Interface edits in a minibinder against the rhodanese domain of tRNA 2-selenouridine synthase

The site posed a mixed chemical problem: it set aliphatic and aromatic side chains among glutamines and positively charged groups. A binder had to cover the nonpolar surface without stranding the polar groups beside it.

The target was the rhodanese domain of tRNA 2-selenouridine synthase from Verminephrobacter eiseniae: FLHDVPLLDVRAPVEFAQGAFPGAVNHPLMDDAERHQVGLCYRQQGQPAAIALGQQLVSGHTRRERIAAWAAFAQAHPDGLLYCLRGGLRSQIALQWLHSEAGIAYPRVPGGYKALRMFLIDTTQ

The starting design was a 64-residue binder with three helices: QSREERADEIEEEAWEAFKNGDVEAFEEKMRQFMEEFGSEPDYNGENAVLFKLLYEDLLKKVNN

Backbone model:
Amino acid sequence: FLHDVPLLDVRAPVEFAQGAFPGAVNHPLMDDAERHQVGLCYRQQGQPAAIALGQQLVSGHTRRERIAAWAAFAQAHPDGLLYCLRGGLRSQIALQWLHSEAGIAYPRVPGGYKALRMFLIDTTQ
Amino acid sequence: QSREERADEIEEEAWEAFKNGDVEAFEEKMRQFMEEFGSEPDYNGENAVLFKLLYEDLLKKVNN
């Protein structure tokens, strides 16, 4: 049933490996190493340093490549949806960048992966 | 209200402020989130970056 809806997962690779909808494609906003580096920087150097590092990590060529991957998915799958864990900041940023940088309006899953998983659990019980 | 539900609520309110072009409301939600969750390893580093990325886009949006 859900295999017929193309799903773009912008969560970190470790999250995707731990559980994702069948057939979803993972193109993270921030990868595992970046999230680790930012978290460590926050703990050791504080918030301003972590923000500067994260902005640097997701910038330039890296940012352009990630937006291009999302745009390619959206163009290949006009009936698809984008999601992250819950309808949080990662999906919001991805949708914003798709719109501002690629001119694509794309829908997100309200409530993200967690809401979709809860729906499936309820319908199989 | 659970911690996860509280975090999600603030993030969604920030998104509404973003959509409305309401810089002051967004700044308040970003500040509120980091005050309530900034000591939480699961929320602090990455979410600080994510809020700032979206905030910078908001500033560009309203200044153009």

Nothing was measured in a laboratory; both the structures and the outcomes were computed. Each variant was made from the best design so far and compared with it.

Variant 1. V49E replaced a valine in the binder's third helix that lay against target Val38 and Gly54. The binder was predicted to be far looser than the best design so far. No reliable binding arrangement emerged, probably because a carboxylate would have to shed water on a nonpolar patch without compensation. The edit was dropped.

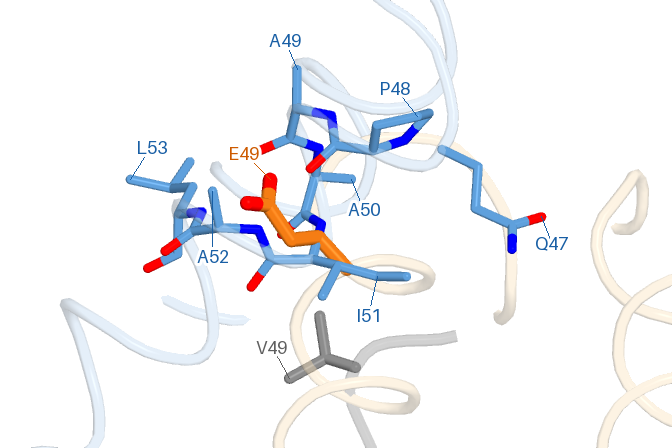
V49E laid onto the earlier design's pose near target Gln47, Ala50 and Ile51, with the old side chain gray, the new one orange and target residues blue. In every panel, a dashed line is a polar contact in that particular model; the discussion ignores those that don't recur across predictions.

Variant 2. L53F changed a leucine that touched target Gln55, Ile93 and Trp97. The modelled association improved. Phenylalanine kept those partners and reached target Val58, suggesting that the larger ring filled the hydrophobic space more completely. Hydrogen bonds also formed from binder Glu11 to the target Leu89 backbone and from binder Asp57 to target Gln96. This became the best design so far.

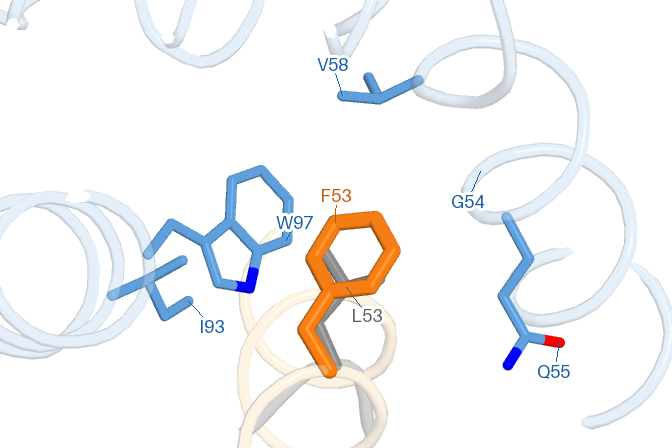
L53F among target Gln55, Val58, Ile93 and Trp97.

Variant 3. F53D exchanged that ring, seated among target Gln55, Val58, Ile93 and Trp97, for aspartate. With it applied, predicted binding was greatly reduced, and the binder's placement became uncertain. A short, charged side chain presumably could neither fill the space nor stay hydrated there. Phe53 stayed.

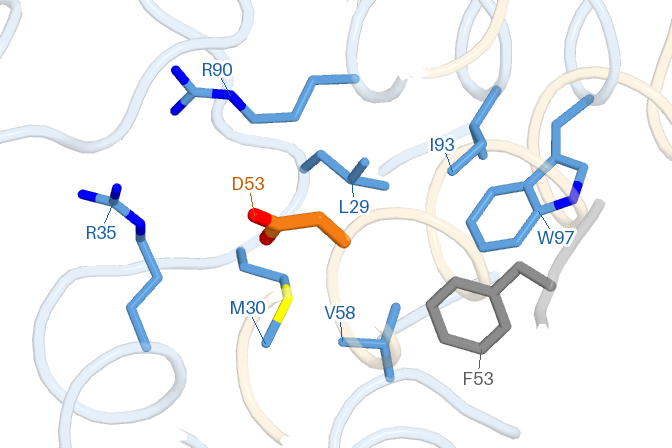
F53D laid onto the earlier design's pose near target Val58, Arg90, Ile93 and Trp97.

Variant 4. D8E lengthened an aspartate that formed a salt bridge with target Arg86, and F51E replaced a ring resting on target Leu89. Carrying both, the binder was expected to attach far less firmly. No dependable model of the complex resulted. Putting charge against a leucine seemed the harsher change, but neither edit was tested alone, and neither was kept.

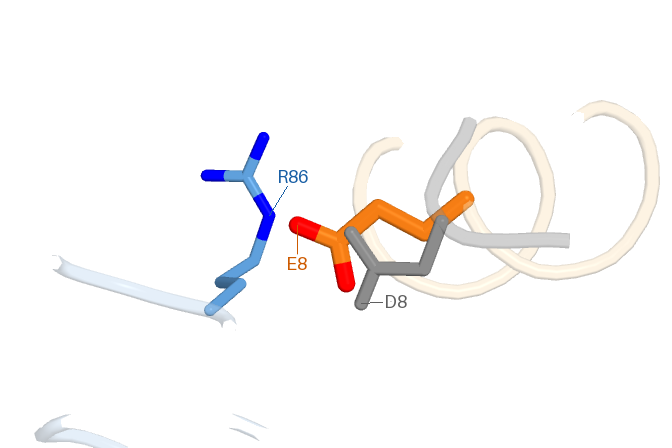
D8E laid onto the earlier design's pose beside target Arg86.

Variant 5. E12D shortened a glutamate paired with target Arg108, and V49I enlarged the valine on target Val38 and Gly54. Together they sharply reduced computed binding. Binder Asp12 had no lasting partner, while Ile49 added target Met30 to the valine's contacts. Binder Glu11 and Asn47 lost interactions with target Leu89, and binder Met34 left target Tyr42. The broken salt bridge, crowding by isoleucine, or both could have been responsible. The pair was discarded.

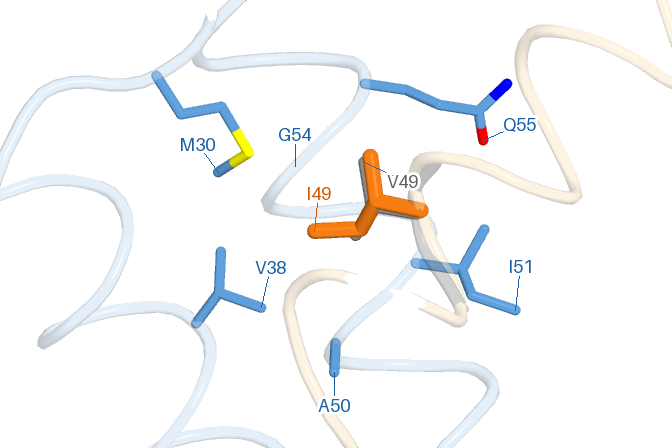
V49I with target Met30, Val38, Ile51 and Gly54.

Variant 6. L54V shortened a leucine that touched target Ile93 and Gln96. The predicted hold on the target became looser. Valine retained only Ile93, and the hydrogen bonds from binder Glu56 and Asp57 to target Gln55 and Gln96 disappeared. Its shorter reach and poorer fit to a helix were plausible causes. Leu54 stayed.

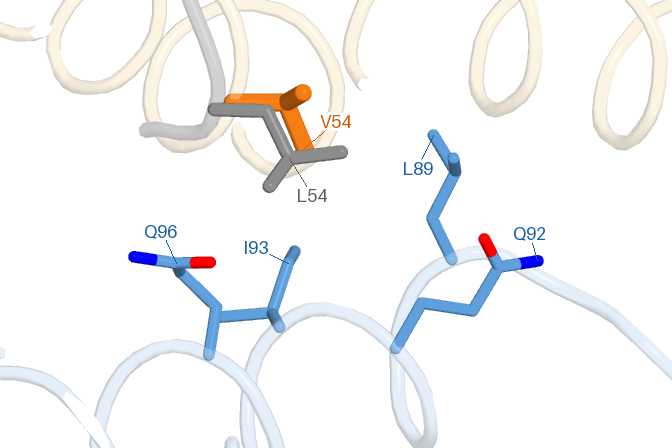
L54V near target Leu89, Gln92, Ile93 and Gln96.

Variant 7. G45Y added a ring where glycine only grazed target Val38 and Tyr42, and E56T replaced a glutamate hydrogen-bonded to target Gln55. The binder was modelled as looser than the best design so far. Tyr45 lay against target Val38, Gly39 and Tyr42 and hydrogen-bonded to target Arg43, while Thr56 scarcely reached Gln55. Binder Met34 and Val49 lost target Tyr42 and Val38, respectively, so the ring may have displaced existing packing, although the lost Glu56 bond could also have mattered. Both edits were dropped.

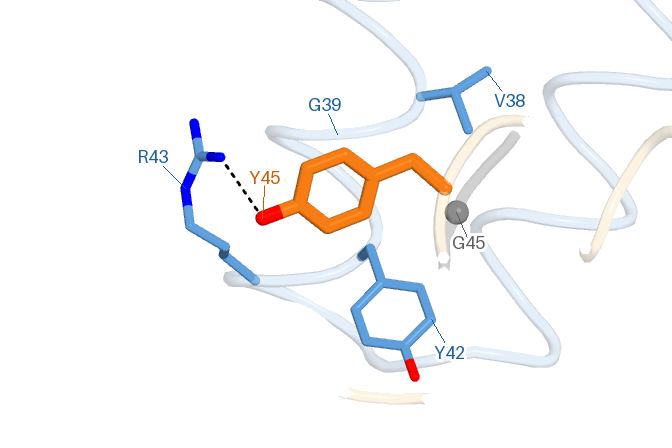
G45Y with target Val38, Gly39, Tyr42 and Arg43.

Variant 8. N44S changed an asparagine on target Tyr42, and L50A trimmed a leucine that touched target Leu29, Leu89, Arg90 and Ile93. The predicted association deteriorated. Ser44 still met Tyr42, but Ala50 kept only Leu89. A gap in the hydrophobic centre was the likelier cause, though the pairing left that unproven. Neither edit was retained.

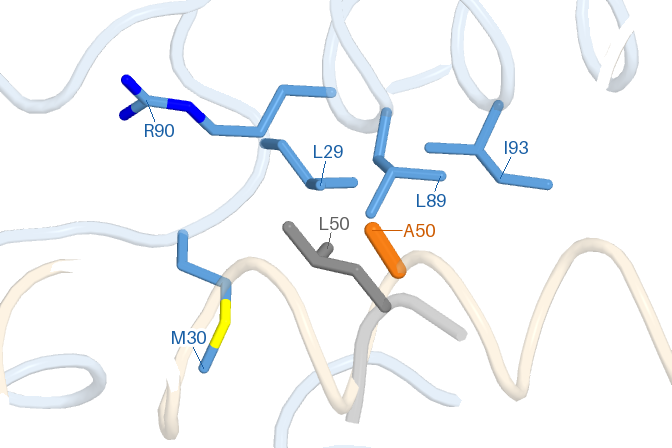
L50A amid target Leu29, Leu89, Arg90 and Ile93.

Variant 9. E11Y replaced a glutamate that lay on target Leu89 and hydrogen-bonded to its backbone, and K52Q replaced a lysine against target Ile51. With both applied, computed binding was enhanced. Tyr11 covered target Gly88 and Leu89 and made a backbone-mediated hydrogen bond with target Gln92. Gln52 stayed on Ile51, and binder Ala48 gained contact with target Tyr42. A flat ring may have suited the surface left open by the glycine, and a neutral amide may have sat more easily beside isoleucine, but their contributions were not separated. Both were carried forward in the new best design so far.

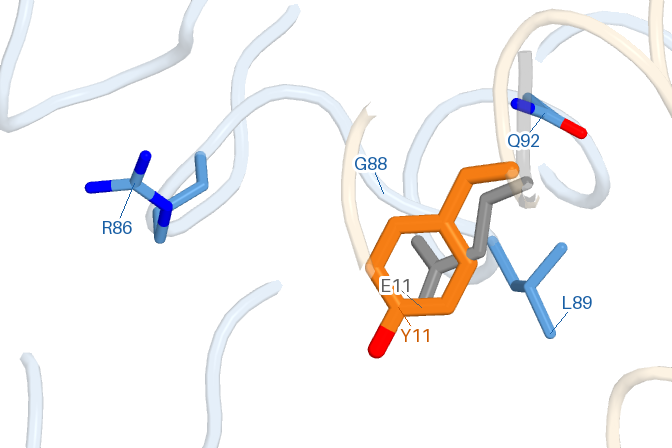
E11Y with target Arg86, Gly88, Leu89 and Gln92.

Variant 10. G45A added a methyl group to the glycine skirting target Val38 and Tyr42. Carrying it, the binder was predicted to attach much less firmly. Alanine pressed on both residues and binder Asp42 gained a salt bridge to target Arg43, yet binder Met34 and Ala48 lost target Tyr42. Glycine may have allowed a close approach or backbone shape that side chains disturbed. Bulk alone was no explanation, since the variant containing Tyr45 had suffered less. Gly45 stayed.

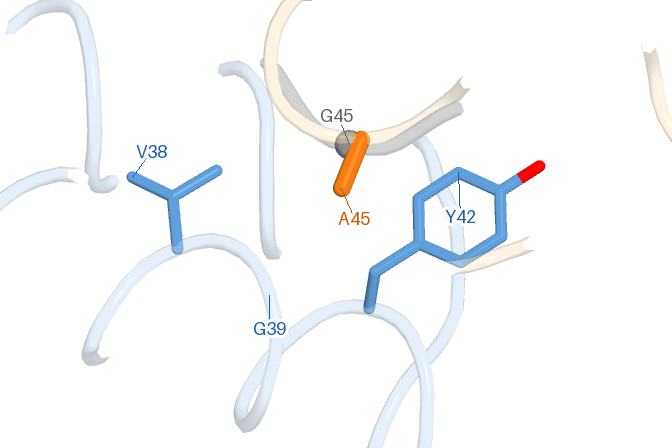
G45A beside target Val38, Gly39 and Tyr42.

Variant 11. Y11R replaced the tyrosine engaging target Gly88, Leu89 and Gln92, together with G45A at the glycine near target Val38 and Tyr42. The combination reduced modelled binding. Arg11 touched only Leu89, and Ala45 again came with the loss of Met34 and Ala48 packing on target Tyr42. The decline was smaller than with G45A alone, so it could not be blamed on arginine. A new hydrogen bond from binder Asn44 to target Tyr42 may have softened it. Both edits were dropped.

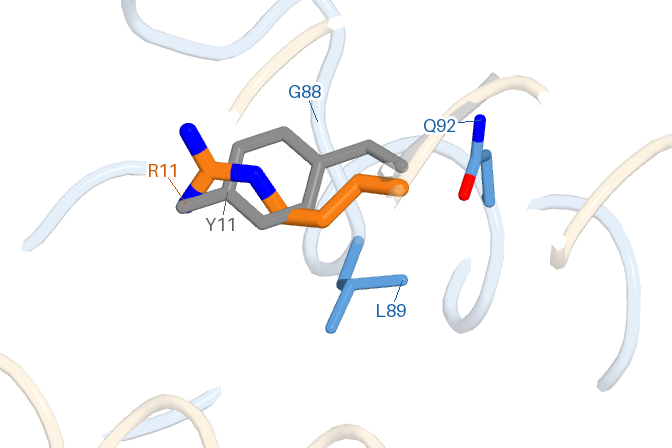
Y11R near target Gly88, Leu89 and Gln92.

Variant 12. E28A changed a glutamate in the binder's second helix that had no persistent target contact. The expected hold was neither tighter nor looser. Alanine likewise stayed clear of the target, which probably explained the tolerance, although binder Asp57 regained a hydrogen bond to target Gln96. The edit was not adopted.

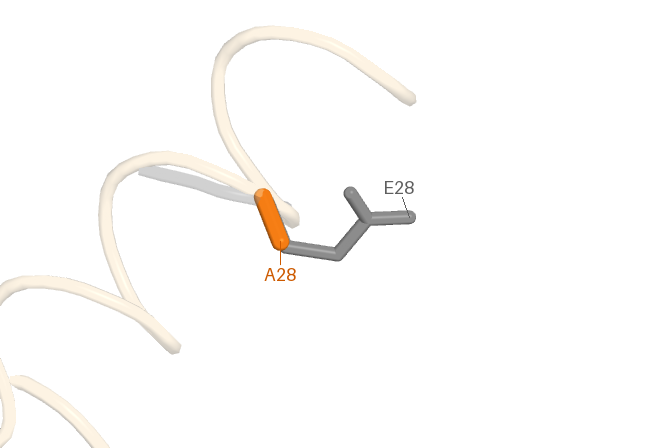
E28A, with no target residue close enough to be drawn.

Variant 13. Q32E placed a charge at another second-helix position without a steady target partner. The binder was predicted to be on par with the best design so far. Glu32 found no partner either, and binder Leu54 lost target Gln96 at no evident cost. The charge was presumably too remote to matter. Gln32 stayed.

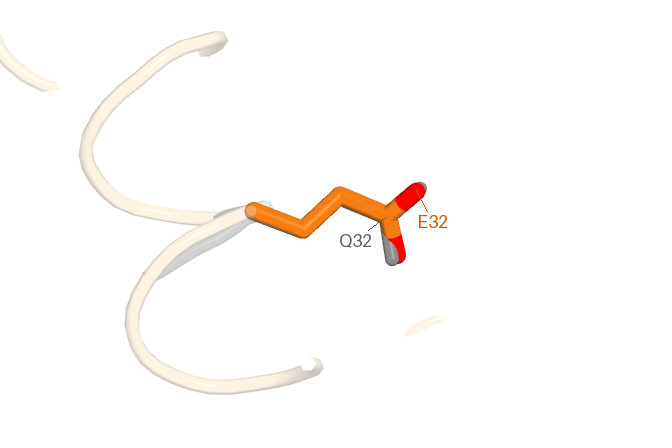
Q32E, with no target residue within drawing range.

Variant 14. M30D replaced a binder methionine with no regular target contact, and G45A again altered the glycine bordering target Val38 and Tyr42. The computed association deteriorated greatly. Asp30 stayed off the target, while Ala45 met Val38 and Tyr42. Binder Met34 and Ala48 once more lost Tyr42, and binder Tyr11 lost its bond with target Gln92. G45A alone had caused a similarly large decline, leaving the effect of M30D unknown. Neither was kept.

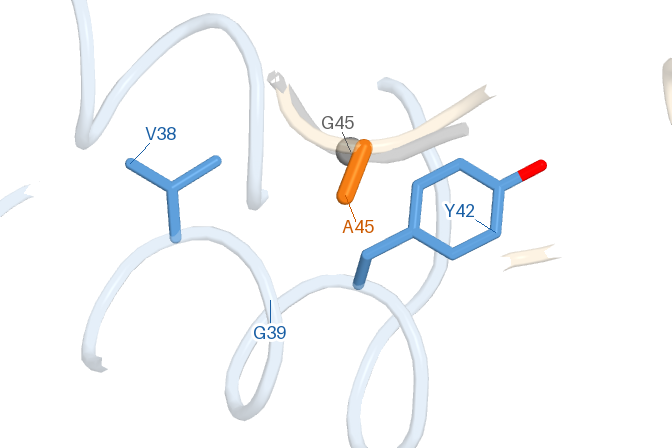
G45A against target Val38, Gly39 and Tyr42.

Variant 15. A48I enlarged an alanine nestled among target Tyr42, Gln47 and Ile51. With it applied, predicted binding was reduced. Isoleucine touched the same residues, but binder Met34 lost target Tyr42, suggesting that the branched side chain crowded a space that alanine already filled. Ala48 stayed.

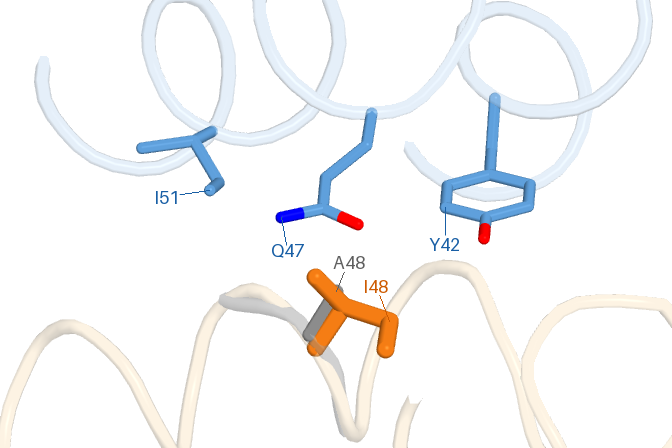
A48I among target Tyr42, Gln47 and Ile51.

Variant 16. Y43I changed a tyrosine in the loop before the binder's third helix, where it made no sustained target contact. Carrying it, the binder was expected to attach less firmly. Isoleucine made no such contact either, and binder Ala48 lost target Tyr42. The contacts explained little; the tyrosine may have supported the loop's shape. The edit was dropped.

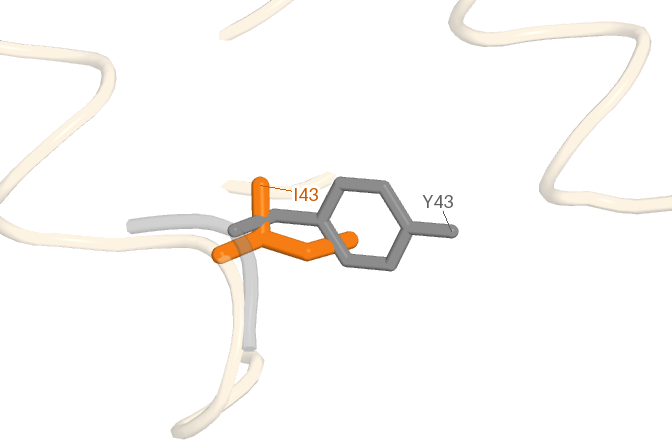
Y43I, with no target residue near enough to be shown.

Variant 17. G38E replaced a loop glycine whose backbone hydrogen-bonded to target Tyr42. The edit reduced computed binding. Glu38 lost that bond and binder Ala48 also left Tyr42, while binder Pro41 and Asp42 made new contacts with target Arg43. The loop had apparently rearranged, perhaps because it relied on backbone angles that favor glycine. Gly38 stayed.

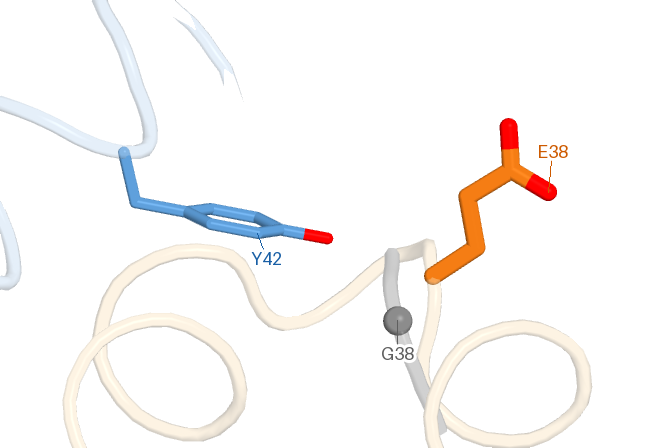
G38E near target Tyr42.

Variant 18. N44W put tryptophan in place of the asparagine resting on target Tyr42. The predicted hold became far looser. Trp44 made no stable target contact, and binder Met34 and Ala48 both lost Tyr42. The indole was probably too large for this junction, where serine had preserved the contact. Asparagine may also have capped the start of the third helix. The edit was discarded.

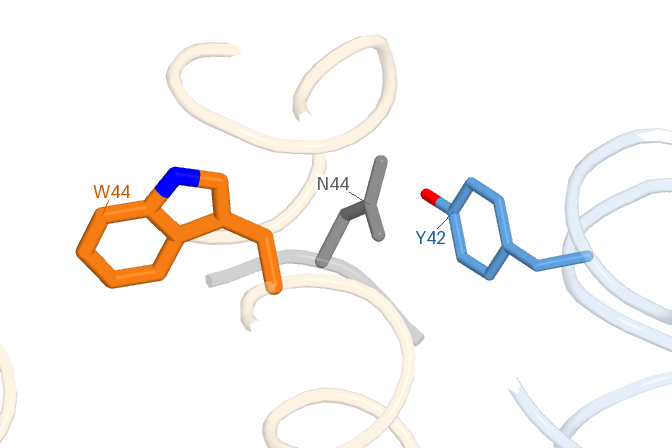
N44W near target Tyr42.

The overall best design was variant 9, carrying L53F, E11Y and K52Q. It was predicted to bind far better than the starting design, and its interface was modelled with confidence.

Its sequence was: QSREERADEIYEEAWEAFKNGDVEAFEEKMRQFMEEFGSEPDYNGENAVLFQFLYEDLLKKVNN

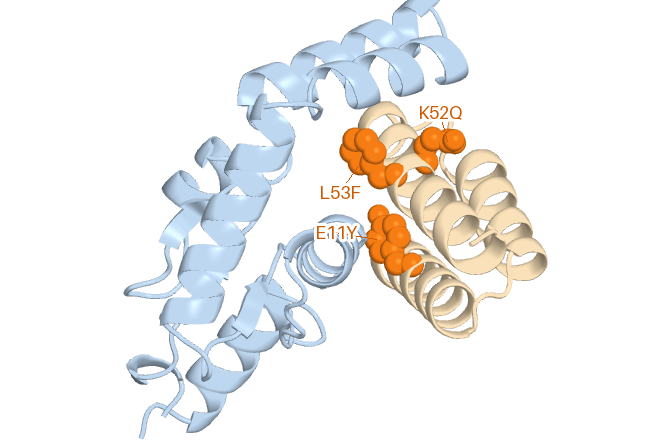
The whole final complex, with the target pale blue, the binder pale orange and the side chains that differ from the start as orange spheres.

The predictions favored a hydrophobic face on the binder's third helix: Val49 against target Val38 and Gly54, Leu50 and Leu54 around target Ile93, Phe51 on target Leu89, and an aromatic ring at position 53 between target Val58 and Trp97. Binder Tyr11 over target Gly88 and Leu89 and Gln52 beside target Ile51 were favored as a pair. At the rim, the best model retained acidic binder residues Glu4, Asp8, Glu12 and Glu46, facing target Lys114, Arg86, Arg108 and Arg35, though none was tested alone.

Around target Tyr42, the predictions favored a close fit, with glycine at binder positions 38 and 45, alanine at 48, a compact residue such as asparagine at 44, and Met34 and Tyr43 left in place. They disfavored added bulk there, even where it made new contacts, as well as acidic side chains at binder positions 49 and 53 and shortened leucines in the hydrophobic centre.